Researcher: Which surface does this nanobody cover on its target, the propanediol dehydratase small subunit PduE from Chloroflexota?

Target: MKDERWTDDFQISSATLCRQADAAREAGFTQLAENLRRAAELTAVPKEELLRIYEALRPGRSTQAELLAIADKLERDYGARQTAAFIREAAAEYARRRLFRPE

Starting nanobody: QVQLQESGGGLVQAGDSLRLSCAASGRTDSINAMGWFRQAPGKEREFVAGIVLVNGYTHYADFVKGRFTISRDNVKNTVYLQMNSLKPEDTAVYYCAADSNLKALREQSPKTYWGQGTQVTVSS

In silico complex, binder last:
Amino acid sequence: MKDERWTDDFQISSATLCRQADAAREAGFTQLAENLRRAAELTAVPKEELLRIYEALRPGRSTQAELLAIADKLERDYGARQTAAFIREAAAEYARRRLFRPE
Amino acid sequence: QVQLQESGGGLVQAGDSLRLSCAASGRTDSINAMGWFRQAPGKEREFVAGIVLVNGYTHYADFVKGRFTISRDNVKNTVYLQMNSLKPEDTAVYYCAADSNLKALREQSPKTYWGQGTQVTVSS
Repeated sequence: MKDERWTDDFQISSATLCRQADAAREAGFTQLAENLRRAAELTAVPKEELLRIYEALRPGRSTQAELLAIADKLERDYGARQTAAFIREAAAEYARRRLFRPE
Repeated sequence: QVQLQESGGGLVQAGDSLRLSCAASGRTDSINAMGWFRQAPGKEREFVAGIVLVNGYTHYADFVKGRFTISRDNVKNTVYLQMNSLKPEDTAVYYCAADSNLKALREQSPKTYWGQGTQVTVSS
């Protein structure tokens, strides 16, 4: 039997990340607070899917349409609104820096 | 391992409002989506509204059209459904549900936790 208690004990909860984000914003670290809120959104994403997303976000690995589809799926399936917005901003920056996968 | 307790149902007249509550207890660490379904006599259970607990993102069935609002209180592990402008066709048993994510909740996955249901009856 897989011992689910041991793996669960080592994971950071979304509630903990949100509390850390609140503390960071109160201290004036806005970018850190935003990073922590996006991390909180991703705690419900299965590891396999998360790894595929990380690979797709590397320069040269995806088209613009593929990144936008990832953002839409994250919002639809997980309500990951802030993460989706971040990916859409990254896609716009990739277009400016020509970081998409060559056709 | 998660128990859901609904309250707030009842009999009202068309045009009235009701507020449903659902308190979650037990091992709630694994849930990140909660919401409401309803089942009218002779109909299949249908999704009404869901909320993502980590950030408050909400999703509503199309038939809601702004009449219902879902909200959460993470300190009390409770979600609410505010139902305004009630119509006789809203008459149903309303079920609270919980799952690990919004997709699993909407699709009624095998791991979805269910409350016992609360009756809402809207007379004309």

Modeller: It covers a patch of helices and adjoining loops: target residues Ser14, Ala40 to Ala44, and Glu75 to Arg81. Numbering runs sequentially along each chain, without an antibody scheme. All structures and outcomes here are computed predictions, not measurements. Each variant is built on, and compared with, the incumbent, the best design so far.

Researcher: In the binder's CDR2, Val54 packs against target Ser14 and Ala40, and Tyr57 against Glu75, Gly79 and Arg81. What do Val54→Ser and Tyr57→Ala do?

Modeller: Predicted affinity falls sharply, and the binder has no reliable placement. Both substitutions remove packing surface, a plausible cause, though their effects can't be separated.

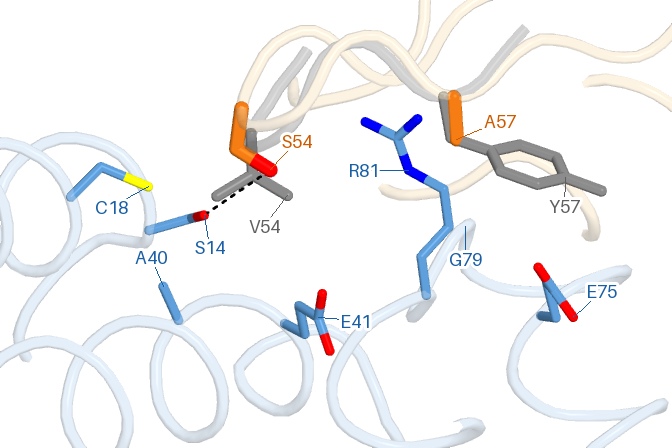
Val54→Ser and Tyr57→Ala with target Ser14, Ala40, Glu75 and Arg81, showing old side chains in gray, new ones in orange and target residues in blue. The close-ups each come from a single predicted structure, whose polar contacts are dashed; the discussion ignores those that don't recur across predictions.

Researcher: Asn32 in CDR1 grazes target Ala44, while Gln108 in CDR3 has no lasting contact. What about Asn32→Leu with Gln108→Gly?

Modeller: Predicted affinity rises, and this variant becomes the incumbent. Leu32 packs against Ala44, while Gly108 still makes no steady contact. A nonpolar side chain probably suits alanine's methyl group better than an amide does, but glycine could also contribute by altering the loop.

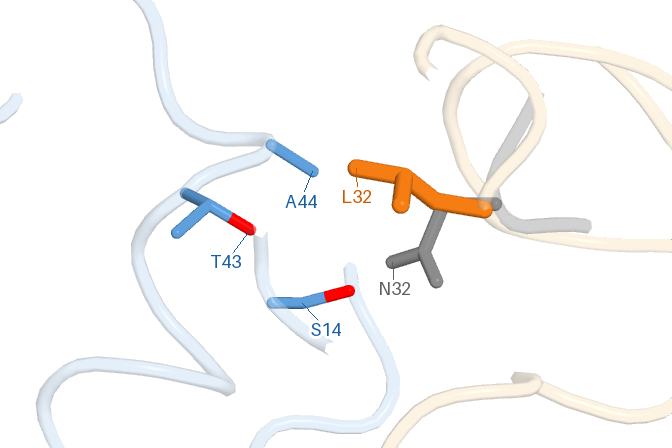
Asn32→Leu with target Ser14, Thr43 and Ala44.

Researcher: Binder Asn55 hydrogen-bonds to target Glu41 and the Gly79 backbone, and its own backbone bonds to Arg81. How does Asn55→Phe fare?

Modeller: There is a large fall in predicted affinity, with no convincing pose. Phenylalanine can't replace the amide's hydrogen bonds, and its ring may crowd this polar spot.

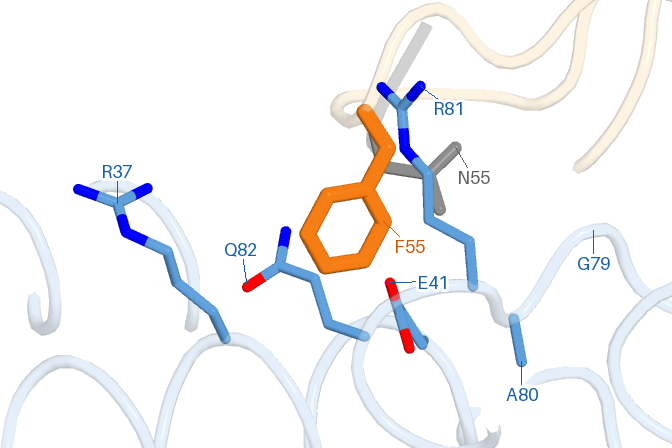
Asn55→Phe, overlaid on the earlier design's pose, with target Glu41, Gly79 and Arg81.

Researcher: Val54 now rests against target Ser14, Ala40 and Glu41, and Tyr57 keeps its Glu75, Gly79 and Arg81 contacts. Suppose we make Val54→Asp and Tyr57→Trp?

Modeller: Predicted affinity falls steeply, and the docking becomes uncertain. Aspartate might be repelled by Glu41, or tryptophan might be too bulky.

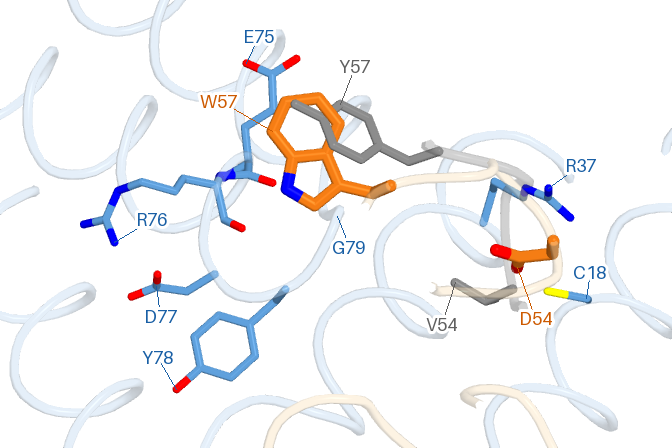
Val54→Asp and Tyr57→Trp with target Cys18, Arg37, Glu75 and Gly79.

Researcher: Leu32 sits against target Ala44, and Arg106 in CDR3 hydrogen-bonds to the target's Arg76 backbone. And Leu32→Ile with Arg106→Ser?

Modeller: The pair brings a large fall in predicted affinity and no trustworthy pose. Serine is probably too short to reach that backbone, and isoleucine's different branching may also matter.

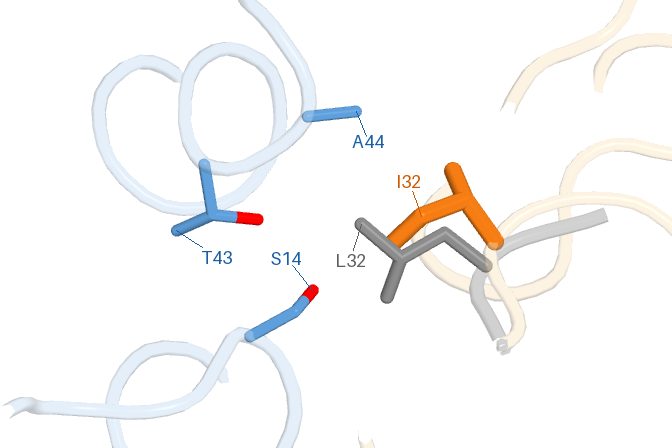
Leu32→Ile with target Ser14, Thr43 and Ala44.

Researcher: Binder Val52 brushes target Tyr78 and Gly79, and binder Ser100 brushes Ala44. What happens with Val52→Trp and Ser100→Thr?

Modeller: Predicted affinity falls a long way, leaving the placement unresolved. Both side chains grow, so crowding is a reasonable guess.

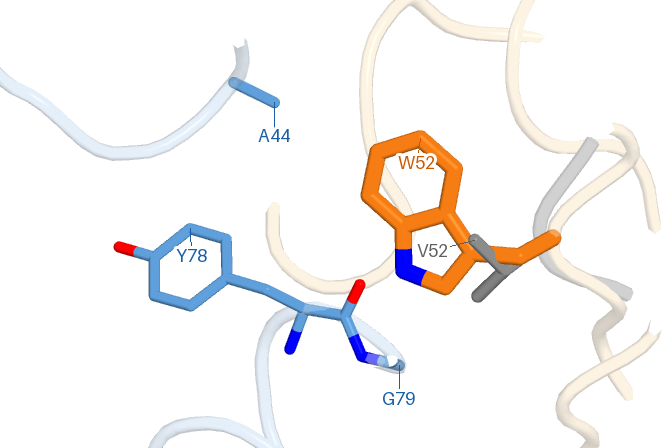
Val52→Trp with target Ala44, Tyr78 and Gly79.

Researcher: And Val52→Ile alone, at that same light contact with Tyr78 and Gly79?

Modeller: Again predicted affinity falls sharply, with no dependable pose. Isoleucine adds just one carbon, suggesting very little spare room, although such faint contacts don't explain the size of the loss.

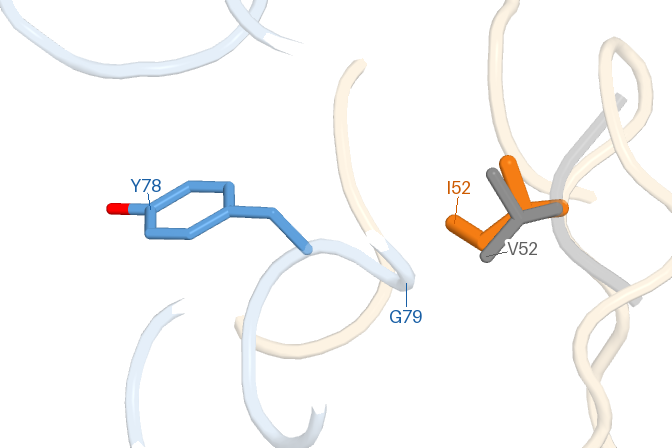
Val52→Ile with target Tyr78 and Gly79.

Researcher: What does Val54→Phe do, where valine meets target Ser14, Ala40 and Glu41?

Modeller: Predicted affinity falls. The ring keeps those contacts and adds target Cys18, but binder Asn55 loses its hydrogen bond to Glu41. Binder Arg106 gains a salt bridge with target Asp77 while nearing the like-charged Arg76. The ring seems to shift the interface, costing more than the extra packing returns.

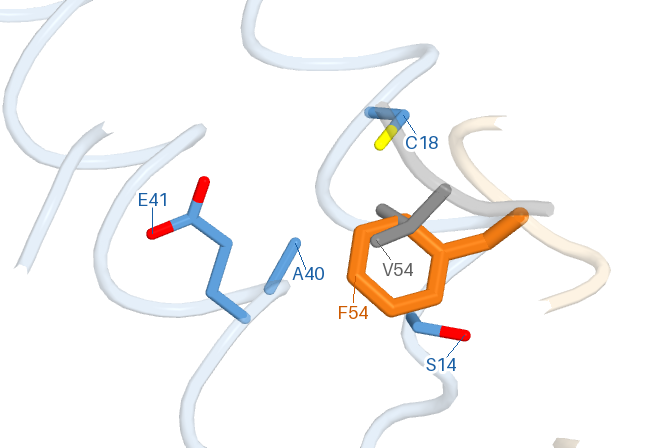
Val54→Phe with target Ser14, Cys18, Ala40 and Glu41.

Researcher: Take Ser100→Leu with Arg106→Gln. The serine skims target Ala44, and the arginine bonds to the Arg76 backbone.

Modeller: This gives a fall in predicted affinity. Leu100 still only skims Ala44, and Gln106 brushes Arg76 without the hydrogen bond. Binder Leu32 gains packing with target Thr43, and binder Asn101 bonds to the Ala44 backbone. However, binder Tyr57 loses target Arg81, and binder Leu102 loses its backbone bond with Asp77. Those losses may outweigh the gains.

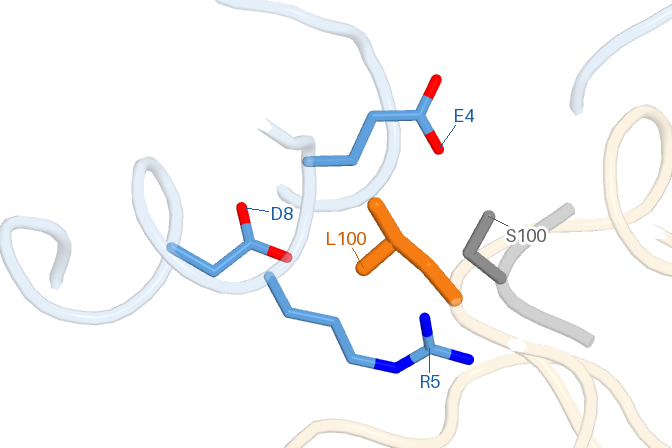
Ser100→Leu with target Glu4, Arg5 and Asp8.

Researcher: Binder Lys103 lies against target Asp77, and their backbones hydrogen-bond. What about Lys103→His together with Val54→His, at the Ser14, Ala40 and Glu41 contact?

Modeller: Predicted affinity falls heavily, and no clear pose emerges. Histidine may be too polar or bulky at 54, or a poor replacement for a flexible, positive lysine beside an aspartate.

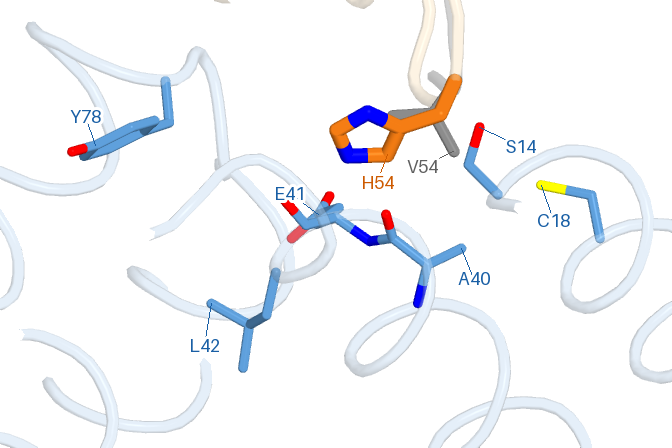
Val54→His, overlaid on the earlier design's pose, with target Ser14, Cys18, Ala40 and Glu41.

Researcher: Asn101 in CDR3 packs against target Tyr78. How does Asn101→Tyr compare?

Modeller: Predicted affinity rises, so Tyr101 joins Leu32 and Gly108 in the new incumbent. Its partner is still Tyr78, and an aromatic ring probably offers that tyrosine a broader packing surface than a small amide does.

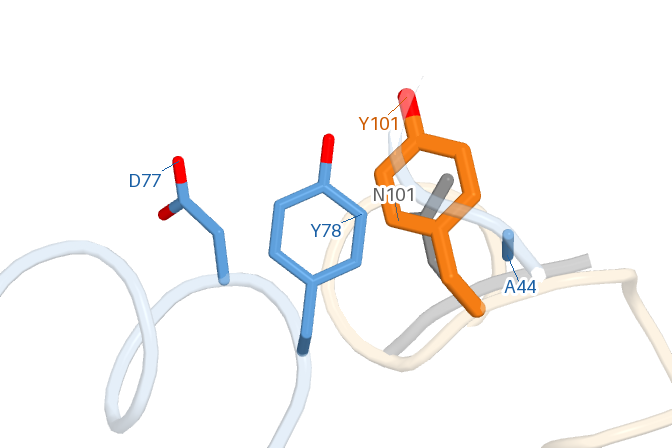
Asn101→Tyr with target Ala44, Asp77 and Tyr78.

Researcher: What about Ser100→Phe, where the serine has only slight contact with target Ala44?

Modeller: Here predicted affinity falls. Phenylalanine hardly touches Ala44 either, so its bulk buys no packing. The contacts don't explain the loss itself.

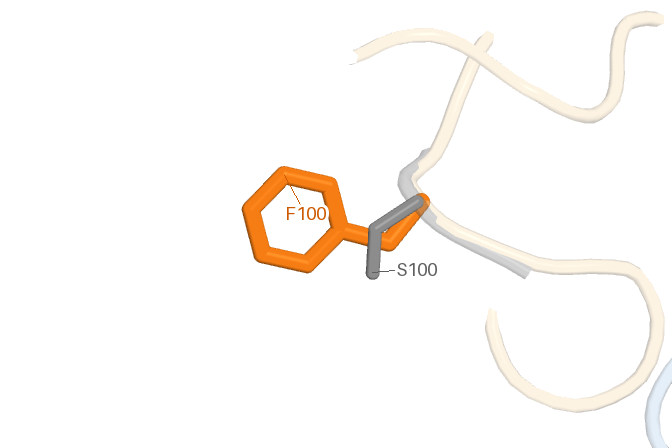
Ser100→Phe, with no target residue close enough to be drawn.

Researcher: In this incumbent, binder Leu102 also leans on target Tyr78. What does Leu102→Phe do?

Modeller: It produces a steep fall in predicted affinity. Phe102 still packs against Tyr78, and binder Tyr101 gains contact with Asp77. The rigid ring may fit less well than leucine, but the contacts show no clear cause.

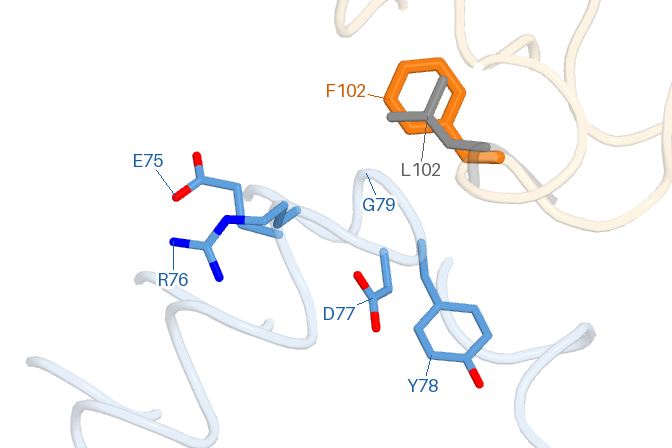
Leu102→Phe with target Arg76, Asp77 and Tyr78.

Researcher: And Leu102→Phe, at that Tyr78 contact, combined with Tyr57→Pro, where tyrosine covers target Glu75, Gly79 and Arg81?

Modeller: Predicted affinity falls far below the incumbent's, and now the pose is uncertain too. Phe102 alone keeps a pose, so proline probably adds damage by removing the ring and constraining the backbone.

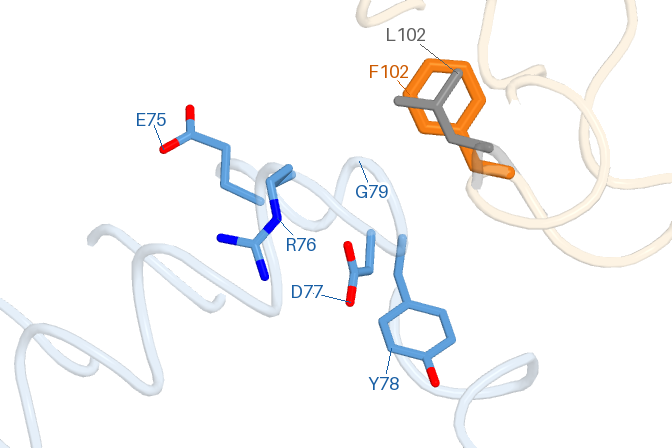
Leu102→Phe with target Glu75, Asp77, Tyr78 and Gly79.

Researcher: Asn55 bridges target Glu41 and the Gly79 backbone with hydrogen bonds. How does Asn55→Ser do?

Modeller: The fall in predicted affinity is large. Serine keeps the Gly79 bond but loses Glu41. Together with the phenylalanine result, this suggests the position needs a polar group that reaches both partners.

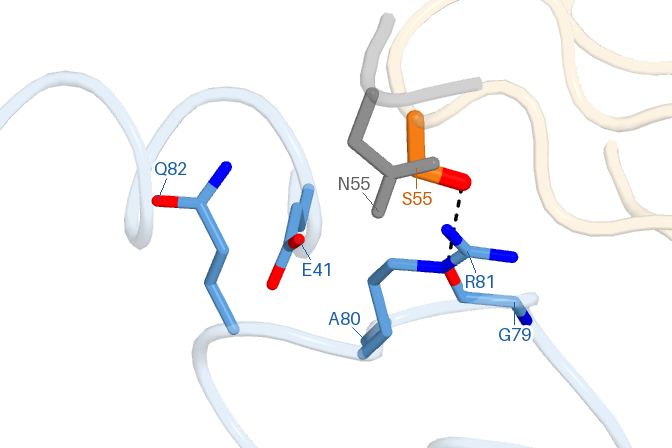
Asn55→Ser with target Glu41, Gly79 and Arg81.

Researcher: Lys103 has packing and a backbone bond with target Asp77, and Arg106 bonds to the Arg76 backbone. What follows from Lys103→Asn and Arg106→His?

Modeller: Predicted affinity falls sharply, without a credible pose. Two long, positive side chains near Asp77 become shorter and largely neutral, so lost reach or charge could be responsible.

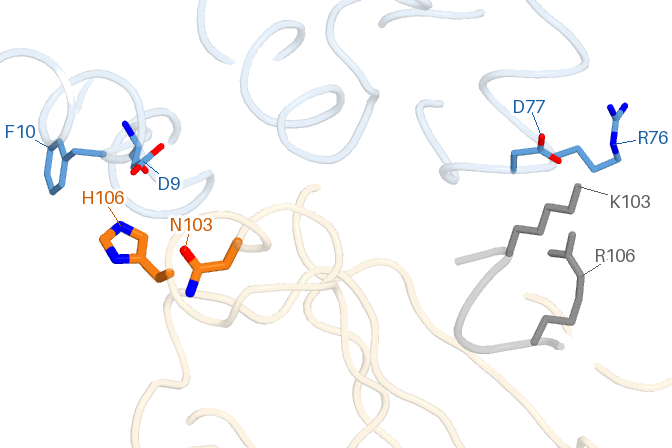
Lys103→Asn and Arg106→His, overlaid on the earlier design's pose, with target Arg76 and Asp77.

Researcher: What about Tyr57→Arg, where the ring lies across target Glu75, Gly79 and Arg81?

Modeller: Predicted affinity falls markedly, and the binder can't be placed with confidence. Arginine could in principle pair with Glu75, but it gives up the aromatic face and brings positive charge toward Arg81.

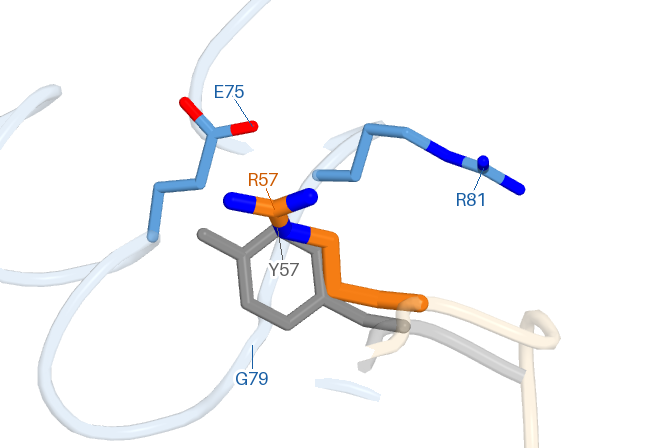
Tyr57→Arg with target Glu75, Gly79 and Arg81.

Researcher: Leu32 packs against target Ala44, and Tyr101 against Tyr78. What do Leu32→Arg and Tyr101→Arg do?

Modeller: A large fall in predicted affinity follows, with no settled pose. Both substitutions put charge against uncharged partners, which probably disrupts packing, though neither can be singled out.

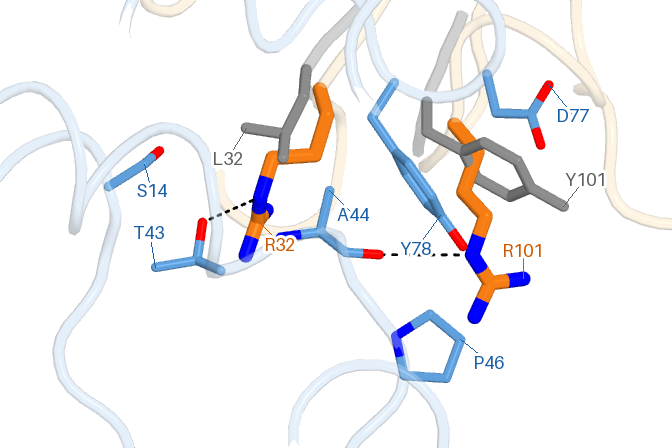
Leu32→Arg and Tyr101→Arg with target Thr43, Ala44, Asp77 and Tyr78.

Researcher: Which design is best overall?

Modeller: The one carrying Asn32→Leu, Asn101→Tyr and Gln108→Gly. Its predicted affinity is far above the starting nanobody's, though confidence in the modelled interface is only moderate.

Final nanobody: QVQLQESGGGLVQAGDSLRLSCAASGRTDSILAMGWFRQAPGKEREFVAGIVLVNGYTHYADFVKGRFTISRDNVKNTVYLQMNSLKPEDTAVYYCAADSYLKALREGSPKTYWGQGTQVTVSS

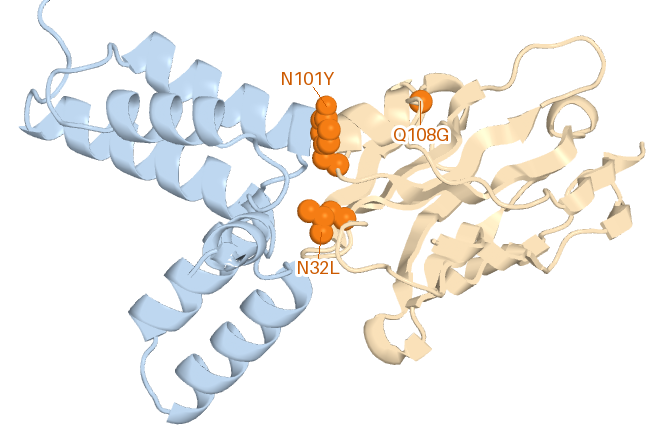
The final complex, with the target pale blue, the binder pale orange and side chains that differ from the start as orange spheres.

Researcher: So what does this target want from a binder?

Modeller: The predictions favor keeping the CDR2 contacts: compact, nonpolar Val54 against target Cys18, Ala40 and Glu41, the Asn55 amide bridging Glu41 and the Gly79 backbone, and the Tyr57 ring over Glu75, Gly79 and Arg81.

In CDR3, they favor aromatic Tyr101 and aliphatic Leu102 against target Tyr78. Long, positive Lys103 and Arg106 appear to suit the Asp77 and Arg76 stretch, and nonpolar Leu32 in CDR1 appears to suit Ala44, though these three positions change only in paired substitutions.

The predictions argue against enlarging binder Val52 or Ser100, putting phenylalanine at 54 or 102, giving up either hydrogen bond of Asn55, and replacing the packing side chains at 32, 54, 57 or 101 with charged ones.